Designing a minibinder against fungal Med31

The target is a fungal Med31, subunit 31 of the Mediator complex, which helps regulate transcription by RNA polymerase II.

Target sequence: MHTEGESVATPATQTGAGEDPSRERFELELEFVQSLANPFYLHYLAQQDYFDDPCFVAYLEYLAYWRKPEYAKFVVYPHCLHYLGLLQHAEFRQSMRLLDTARALHGTQYKHWRFWREGA

The starting binder, 91 residues long: SERLRRIERRLERIIEILEELAEEDPDYEVYVMIVEGLLEEFEEAPDPRAALRAMRFILRQLAAEFRKIGDDEAAEATEEAIEEIEEELAS

Structure prediction before any mutation:
């Protein structure tokens, strides 16, 4: 699978059957990175001790490449990239155990969404 | 579209179920907040299909959690939303 069906597969059907594992991984990573835009989901991850797992922390470090412009252009919720940057710091990961941290992030994020809706 | 509106209604249904559970167990408040956040993100997204991909990951995790702790009504409502999302993304 990893050698066949690379990006040179037929252009006529780019979706569906015979999907490239590389593309599938890209889609999964993008889905997860964007989930980090939800401050209460970050709090949930902290409560469930995901940030205490060194493999999970290494995965967050790996995902930091999404902050580069060539990957960031695919992101719908730009706050996720800001939070991904903050998540590289142990102090921030620990602070997410507090519900008040999530509420503070949400309050800032809500002001930005409200501004977009009302100012648009 | 009609399917996008159905997805919104399914998220609202999940919130209703979780709010009832939170009345008895405050630990459910975090789930209410998560799904309310998903609804906000979806409503404000410039690209609805990209928003659906983002929320699908969280919803899959929540559905699995609700099944694990035995909240079948919450799990079923969440799974139904995931099915609608997958149908929209496949179309």
């Amino acid at each position: 699978m990893h050698t066949e069906g690379e990006s040179v597969a037929t252009p006529a059907t780019q979706t569906g059957a015979g999907e490239d594992p590389s593309r599938e991984r890209f889609e999964l990573e993008l889905e997860f990175v964007q989930s980090l835009a939800n401050p209460f989901y970050l709090h949930y991850l902290a409560q469930q001790d995901y940030f205490d797992d060194p493999c999970f922390v290494a995965y967050l470090e790996y995902l930091a490449y999404w902050r580069k412009p060539e990957y960031a252009k695919f992101v719908v919720y730009p706050h996720c990239l800001h939070y991904l940057g903050l998540l590289q710091h142990a102090e921030f990961r620990q602070s997410m155990r507090l519900l008040d941290t999530a509420r503070a992030l949400h309050g800032t994020q809500y002001k930005h969404w409200r501004f977009w809706r009302e100012g648009a | 579209s009609e399917r996008l509106r159905r997805i919104e209604r399914r998220l609202e249904r999940i919130i209703e179920i979780l709010e009832e559970l939170a009345e008895e167990d405050p630990d459910y408040e975090v789930y209410v907040m998560i799904v309310e956040g998903l609804l906000e993100e979806f409503e404000e997204a410039p690209d609805p299909r990209a928003a659906l991909r983002a929320m699908r990951f969280i919803l899959r995790q929540l559905a699995a959690e609700f099944r694990k702790i035995g909240d079948d009504e919450a799990a079923e409502a969440t799974e139904e939303a995931i099915e609608e999302i997958e149908e929209e993304l496949a179309s």

The site on the target is mostly helical. It includes an aromatic patch of Phe40, Tyr41 and Tyr44, polar residues such as Glu31, Asn38 and His106, and a loop bearing Val76 and Tyr77. Each trial edits the template, meaning the best design so far, and is compared with it. All structures and outcomes here are computed predictions, and none comes from an experiment.

Trial 1. Q: What does glutamine in place of the binder's Ala45 do? A: The design ranks worse and is set aside. This loop position rests against target Tyr77 with either side chain, but binder Pro46 loses contact with target Val76, and binder Gln61 its hydrogen bond to target Tyr50. The longer side chain may shift how the binder sits.

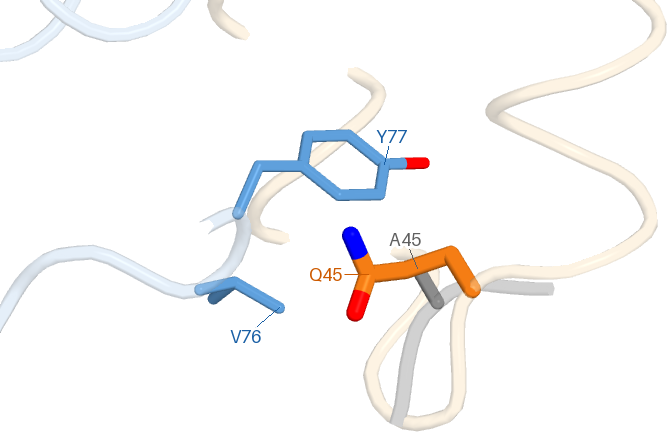
Glutamine (orange) in place of binder Ala45 (gray), with target Val76 and Tyr77 (blue). These views use one predicted model apiece and draw its polar contacts as dashes; only those that persist from model to model count as bonds in the text.

Trial 2. Q: How does the binder fare with histidine in place of Tyr31 and serine in place of Met33? A: It comes out behind in the prediction, so the template stays. In helix 2, His31 only grazes target Tyr44, where tyrosine packed, while Ser33 keeps target Phe40 but loses Leu99. Thinner nonpolar contact is a plausible cause, though neither edit can be singled out.

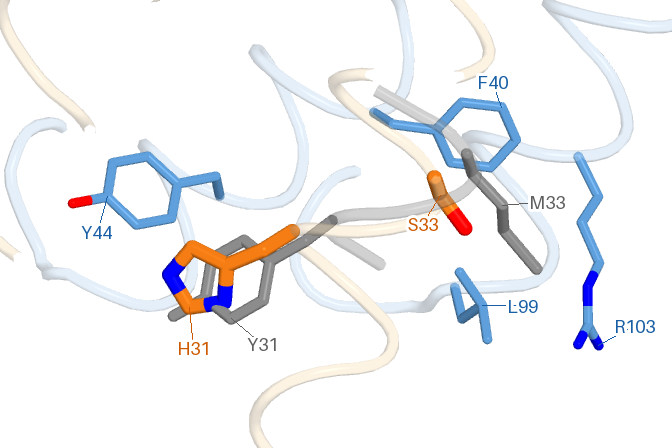
Histidine and serine in place of binder Tyr31 and Met33, with target Phe40, Tyr44 and Leu99.

Trial 3. Q: What about leucine in place of binder Met33, serine in place of Gly37 and glycine in place of Ala51? A: This ranks better and becomes the template. Leu33 keeps methionine's contacts with target Phe40 and Leu99. Ser37, also in helix 2, extends a faint touch on target Asn38 to Pro39, Phe40 and His106, while position 51 in helix 3 still just brushes target Tyr77. Binder Phe57 gains target Ser35, but binder Glu41 and Ala45 lose their hold on target Tyr77. These mixed changes leave the gain unexplained.

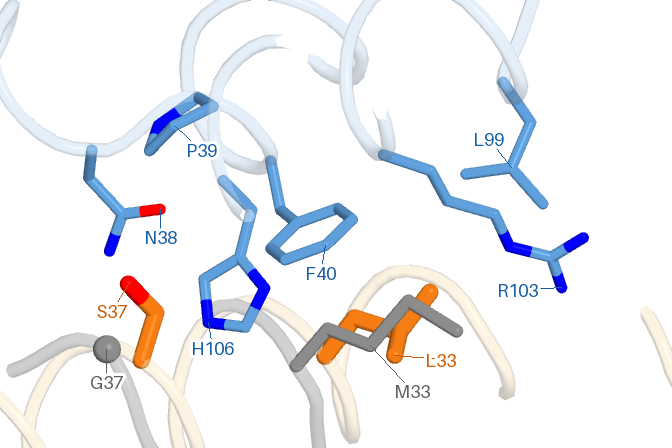
Leucine and serine in place of binder Met33 and Gly37, with target Asn38, Phe40, Leu99 and His106.

Trial 4. Q: What follows from leucine in place of Arg56 and methionine in place of Gln61, in binder helix 3? A: The pair ranks far worse and is dropped. Arg56 lightly touched target Glu31, whereas leucine finds no lasting partner. Position 61 trades packing against target Ala9 for a glancing contact with target Tyr41. Both new side chains are nonpolar and find little to cover, though such modest changes hardly explain so large a fall.

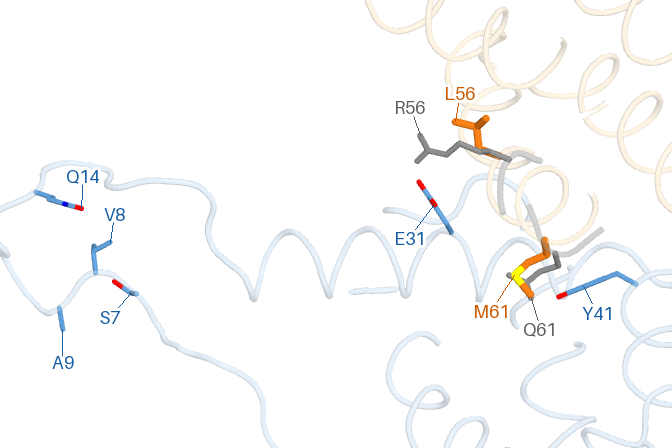
Leucine and methionine in place of binder Arg56 and Gln61, with target Ala9, Glu31 and Tyr41.

Trial 5. Q: What is the effect of valine in place of binder Ala54? A: It comes out ahead in the prediction and is carried forward. From helix 3, alanine packed only against target Gln34, while valine also reaches Ser35 and Tyr77, probably filling spare room with its branched side chain. Binder Glu41 also gains packing against target Asn38, a hydrogen bond to that residue's backbone, and a backbone hydrogen bond with target Tyr77.

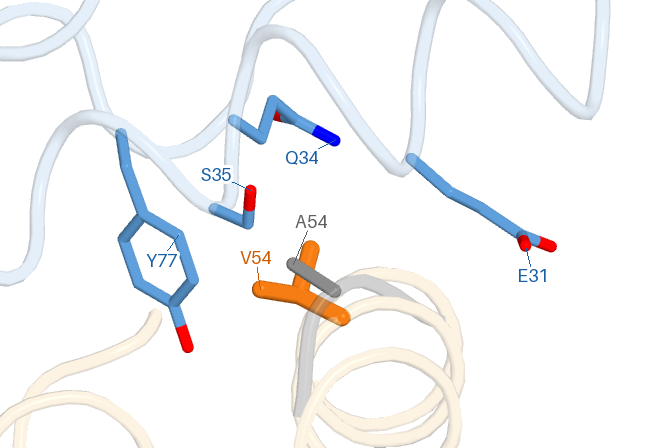
Valine in place of binder Ala54, with target Gln34, Ser35 and Tyr77.

Trial 6. Q: And methionine in place of binder Glu41, with threonine in place of Ile58? A: Together they rank better, and both enter the template. In helix 2, Met41 gives up the hydrogen bond to target Asn38, keeps the other contacts with Asn38 and Tyr77, and adds target Ala37. In helix 3, Thr58 retains target Tyr41 but not Ser35. Binder Ser37 and Glu65 gain hydrogen bonds to target Asn38 and Tyr44 respectively, while binder Gln61 loses its bond to target Tyr41. The benefit may lie in this wider rearrangement.

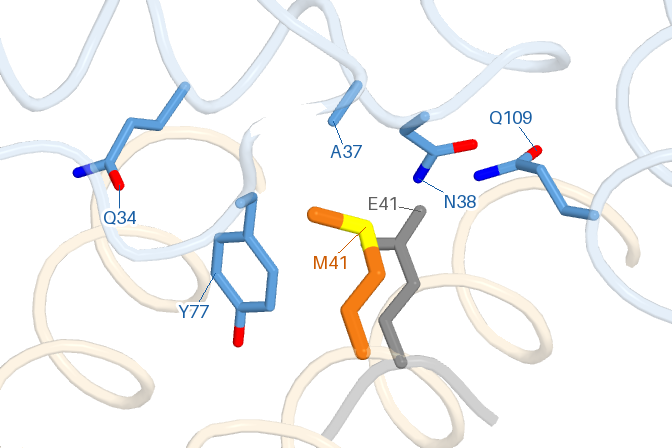
Methionine in place of binder Glu41, with target Ala37, Asn38 and Tyr77.

Trial 7. Q: What happens with alanine in place of binder Phe57? A: The ranking is about the same, and the template stands. The ring in helix 3 lay against target Gln14, Leu28, Glu31, Phe32 and Ser35, of which alanine keeps only Glu31. A side chain can apparently touch a broad surface yet add little to predicted binding.

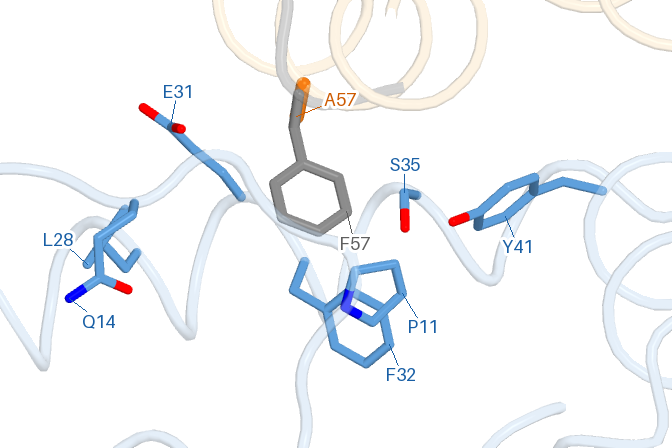
Alanine in place of binder Phe57, with target Gln14, Leu28, Glu31, Phe32 and Ser35.

Trial 8. Q: How does isoleucine in place of binder Glu65 compare? A: It comes out about level and is not kept. This helix 3 position exchanges a hydrogen bond to target Tyr44 for packing against it, and binder Phe57 loses target Leu28. Tyrosine offers both a hydroxyl and a ring, which may let it accept either partner.

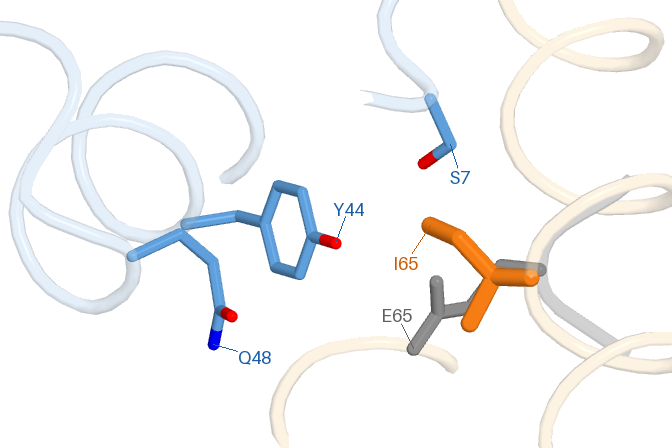
Isoleucine in place of binder Glu65, with target Tyr44 and Gln48.

Trial 9. Q: What comes of tryptophan in place of both Glu40 and Gly51 in the binder, plus histidine in place of Arg60? A: The design ranks worse, leaving the template unchanged. In helix 2, Trp40 replaces a hydrogen bond to target His106 with packing against His106, Gln109, Tyr110 and Trp113. Trp51 settles against target Val76 and Tyr77, and His60 loses arginine's faint touch on target Gln14. Binder Met41, Pro46 and Val54 lose target Ala37, Val76 and Tyr77 respectively, suggesting that the bulky rings make their contacts at the expense of the existing fit.

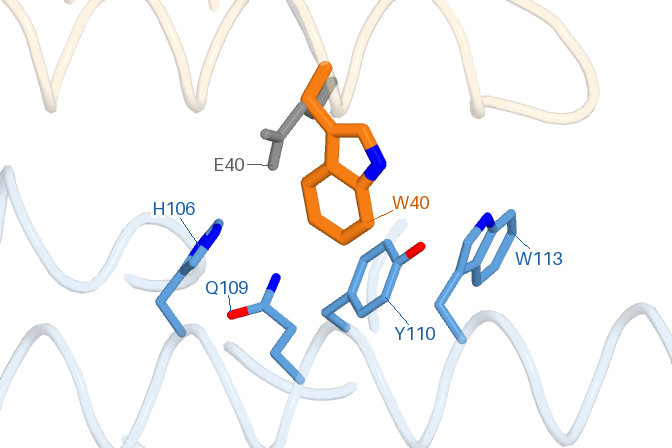
Tryptophan in place of binder Glu40, with target His106, Gln109, Tyr110 and Trp113.

Trial 10. Q: What about glutamine in place of binder Leu33, glutamate in place of Ser37 and valine in place of Ala45? A: The prediction hardly moves, and none is adopted. Gln33 holds target Phe40 but not Leu99. Glu37 swaps the hydrogen bond to target Asn38 for bonds to His106 and Gln109, and Val45 adds target Val76 to its Tyr77 contact. Binder Glu29 loses its salt bridge to target Arg103, so gains and losses may cancel.

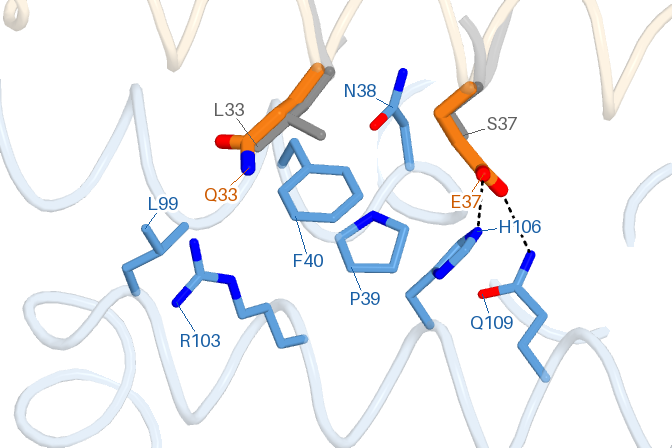
Glutamine and glutamate in place of binder Leu33 and Ser37, with target Asn38, Phe40, Leu99 and His106.

Trial 11. Q: How does glutamate in place of binder Ser37 fare alongside glutamine in place of Met41? A: It roughly ties with the template, which stays. Glu37 lies against target Asn38 and Pro39, bonding to His106 instead of Asn38. Gln41 keeps the contacts with target Tyr77 and trades packing on Ala37 and Asn38 for a hydrogen bond to the Ala37 backbone. These look like even exchanges.

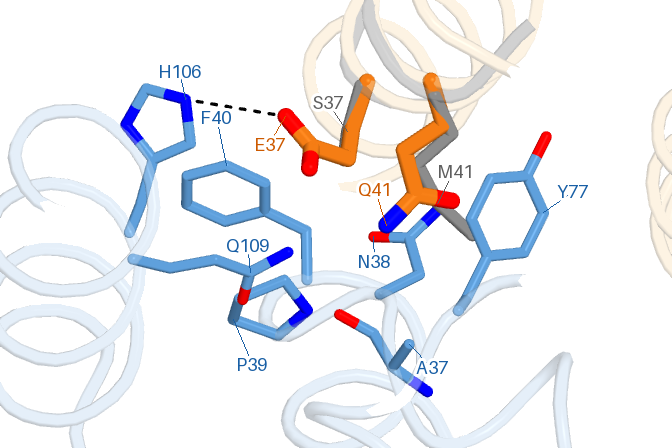
Glutamate and glutamine in place of binder Ser37 and Met41, with target Ala37, Asn38, Tyr77 and His106.

Trial 12. Q: What does glutamine in place of binder Met41 do alone? A: It ranks about the same, so methionine remains. Glutamine again bonds to the backbone of target Ala37 and stays against Tyr77. Being similar in length, it seems able to substitute a polar contact for some of methionine's packing.

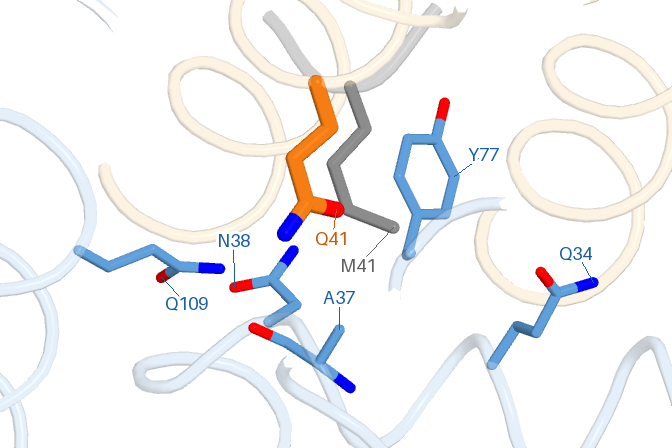
Glutamine in place of binder Met41, with target Ala37, Asn38 and Tyr77.

Trial 13. Q: What if the binder takes phenylalanine in place of Leu33, leucine in place of Val35 and glutamine in place of Met41? A: It comes out neither ahead nor behind, and the template holds. Phe33 covers target Phe40 and Leu99 as leucine did, so the ring appears to add little. Position 35 in helix 2 has no stable target contact either way, and Gln41 repeats its bond to target Ala37.

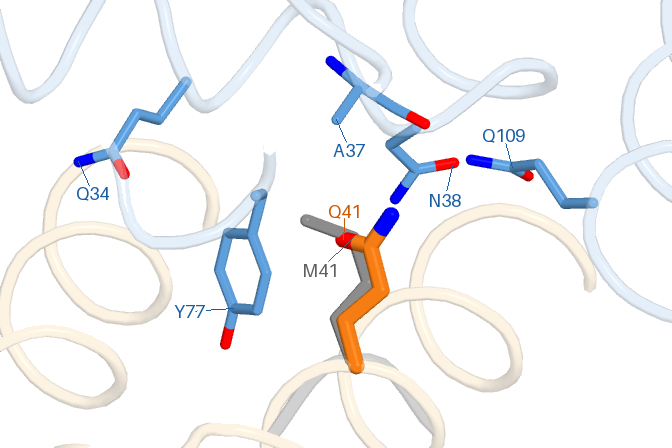
Glutamine in place of binder Met41, with target Gln34, Ala37, Asn38 and Tyr77.

Trial 14. Q: Where do arginine in place of binder Leu33 and glutamate in place of Ser37 leave the design? A: About level, and neither is kept. Arg33 retains target Phe40, loses Leu99 and brings a positive charge near target Arg103. Glu37 again moves its hydrogen bond from target Asn38 to His106. Any repulsion between the arginines is presumably small or offset.

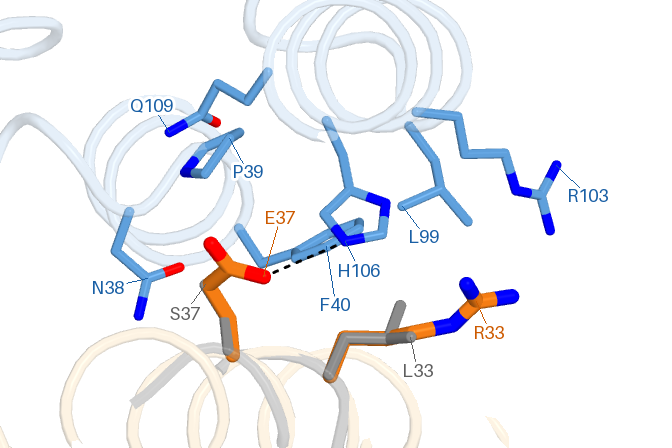
Arginine and glutamate in place of binder Leu33 and Ser37, with target Phe40, Arg103 and His106.

Trial 15. Q: What does glycine in place of binder Ala50 change? A: Little in the ranking, so alanine stays. Without its methyl group, this helix 3 position only skims target Val76, suggesting that the earlier packing contributes little.

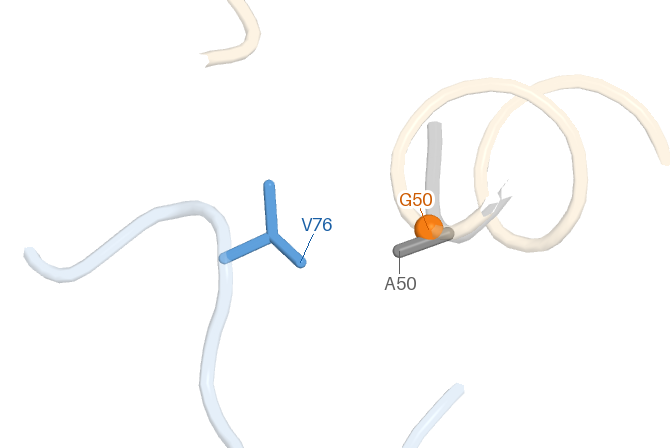
Glycine in place of binder Ala50, with target Val76.

Trial 16. Q: How do threonine in place of binder Leu38 and arginine in place of Gln61 fare? A: They rank about even with the template and are not adopted. In helix 2, Thr38 turns a slight touch on target Asn38 into a hydrogen bond. Arg61 rests on target Tyr41 as glutamine did, but binder Thr58 loses its contact there, perhaps cancelling the gain.

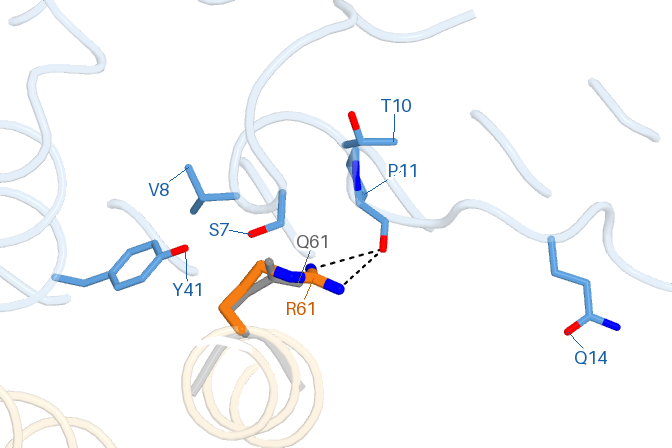
Arginine in place of binder Gln61, with target Gln14 and Tyr41.

The best design overall comes from trial 6 and ranks far better than the start, with a confidently predicted interface. It carries Leu33, Ser37, Met41, Gly51, Val54 and Thr58.

Final sequence: SERLRRIERRLERIIEILEELAEEDPDYEVYVLIVESLLEMFEEAPDPRAGLRVMRFTLRQLAAEFRKIGDDEAAEATEEAIEEIEEELAS

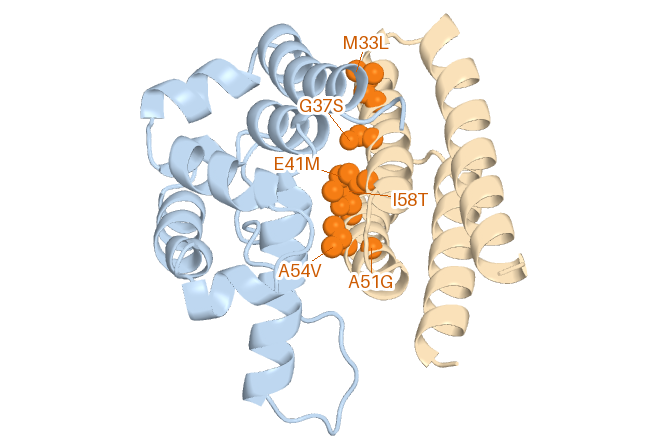
The final complex, with the target pale blue, the binder pale orange and side chains that differ from the start as orange spheres.

What does this target want from a binder? The predictions favor two helices spread across the site. On binder helix 2, Val30, Tyr31, Leu33 and Ile34 cover the target's aromatic patch with largely nonpolar side chains, while Glu29, Ser37 and Glu40 make polar contacts with target Arg103, Asn38 and His106 respectively. On helix 3, Thr58 and Gln61 meet target Tyr41, and Arg56 pairs with target Glu31. The clearest preference is for a small branched side chain at binder position 54, against target Gln34 and Tyr77, since valine there is the only edit to rank better alone.

Other binder positions allow a choice: methionine or glutamine at 41, phenylalanine or alanine at 57, glutamate or isoleucine at 65 and, in combined edits, various longer side chains at 33. The predictions disfavor glutamine at 45. They also disfavor shrinking 31 and 33 together, adding tryptophans at 40 and 51 with histidine at 60, and above all making both 56 and 61 nonpolar, although no single edit in those combinations can be blamed.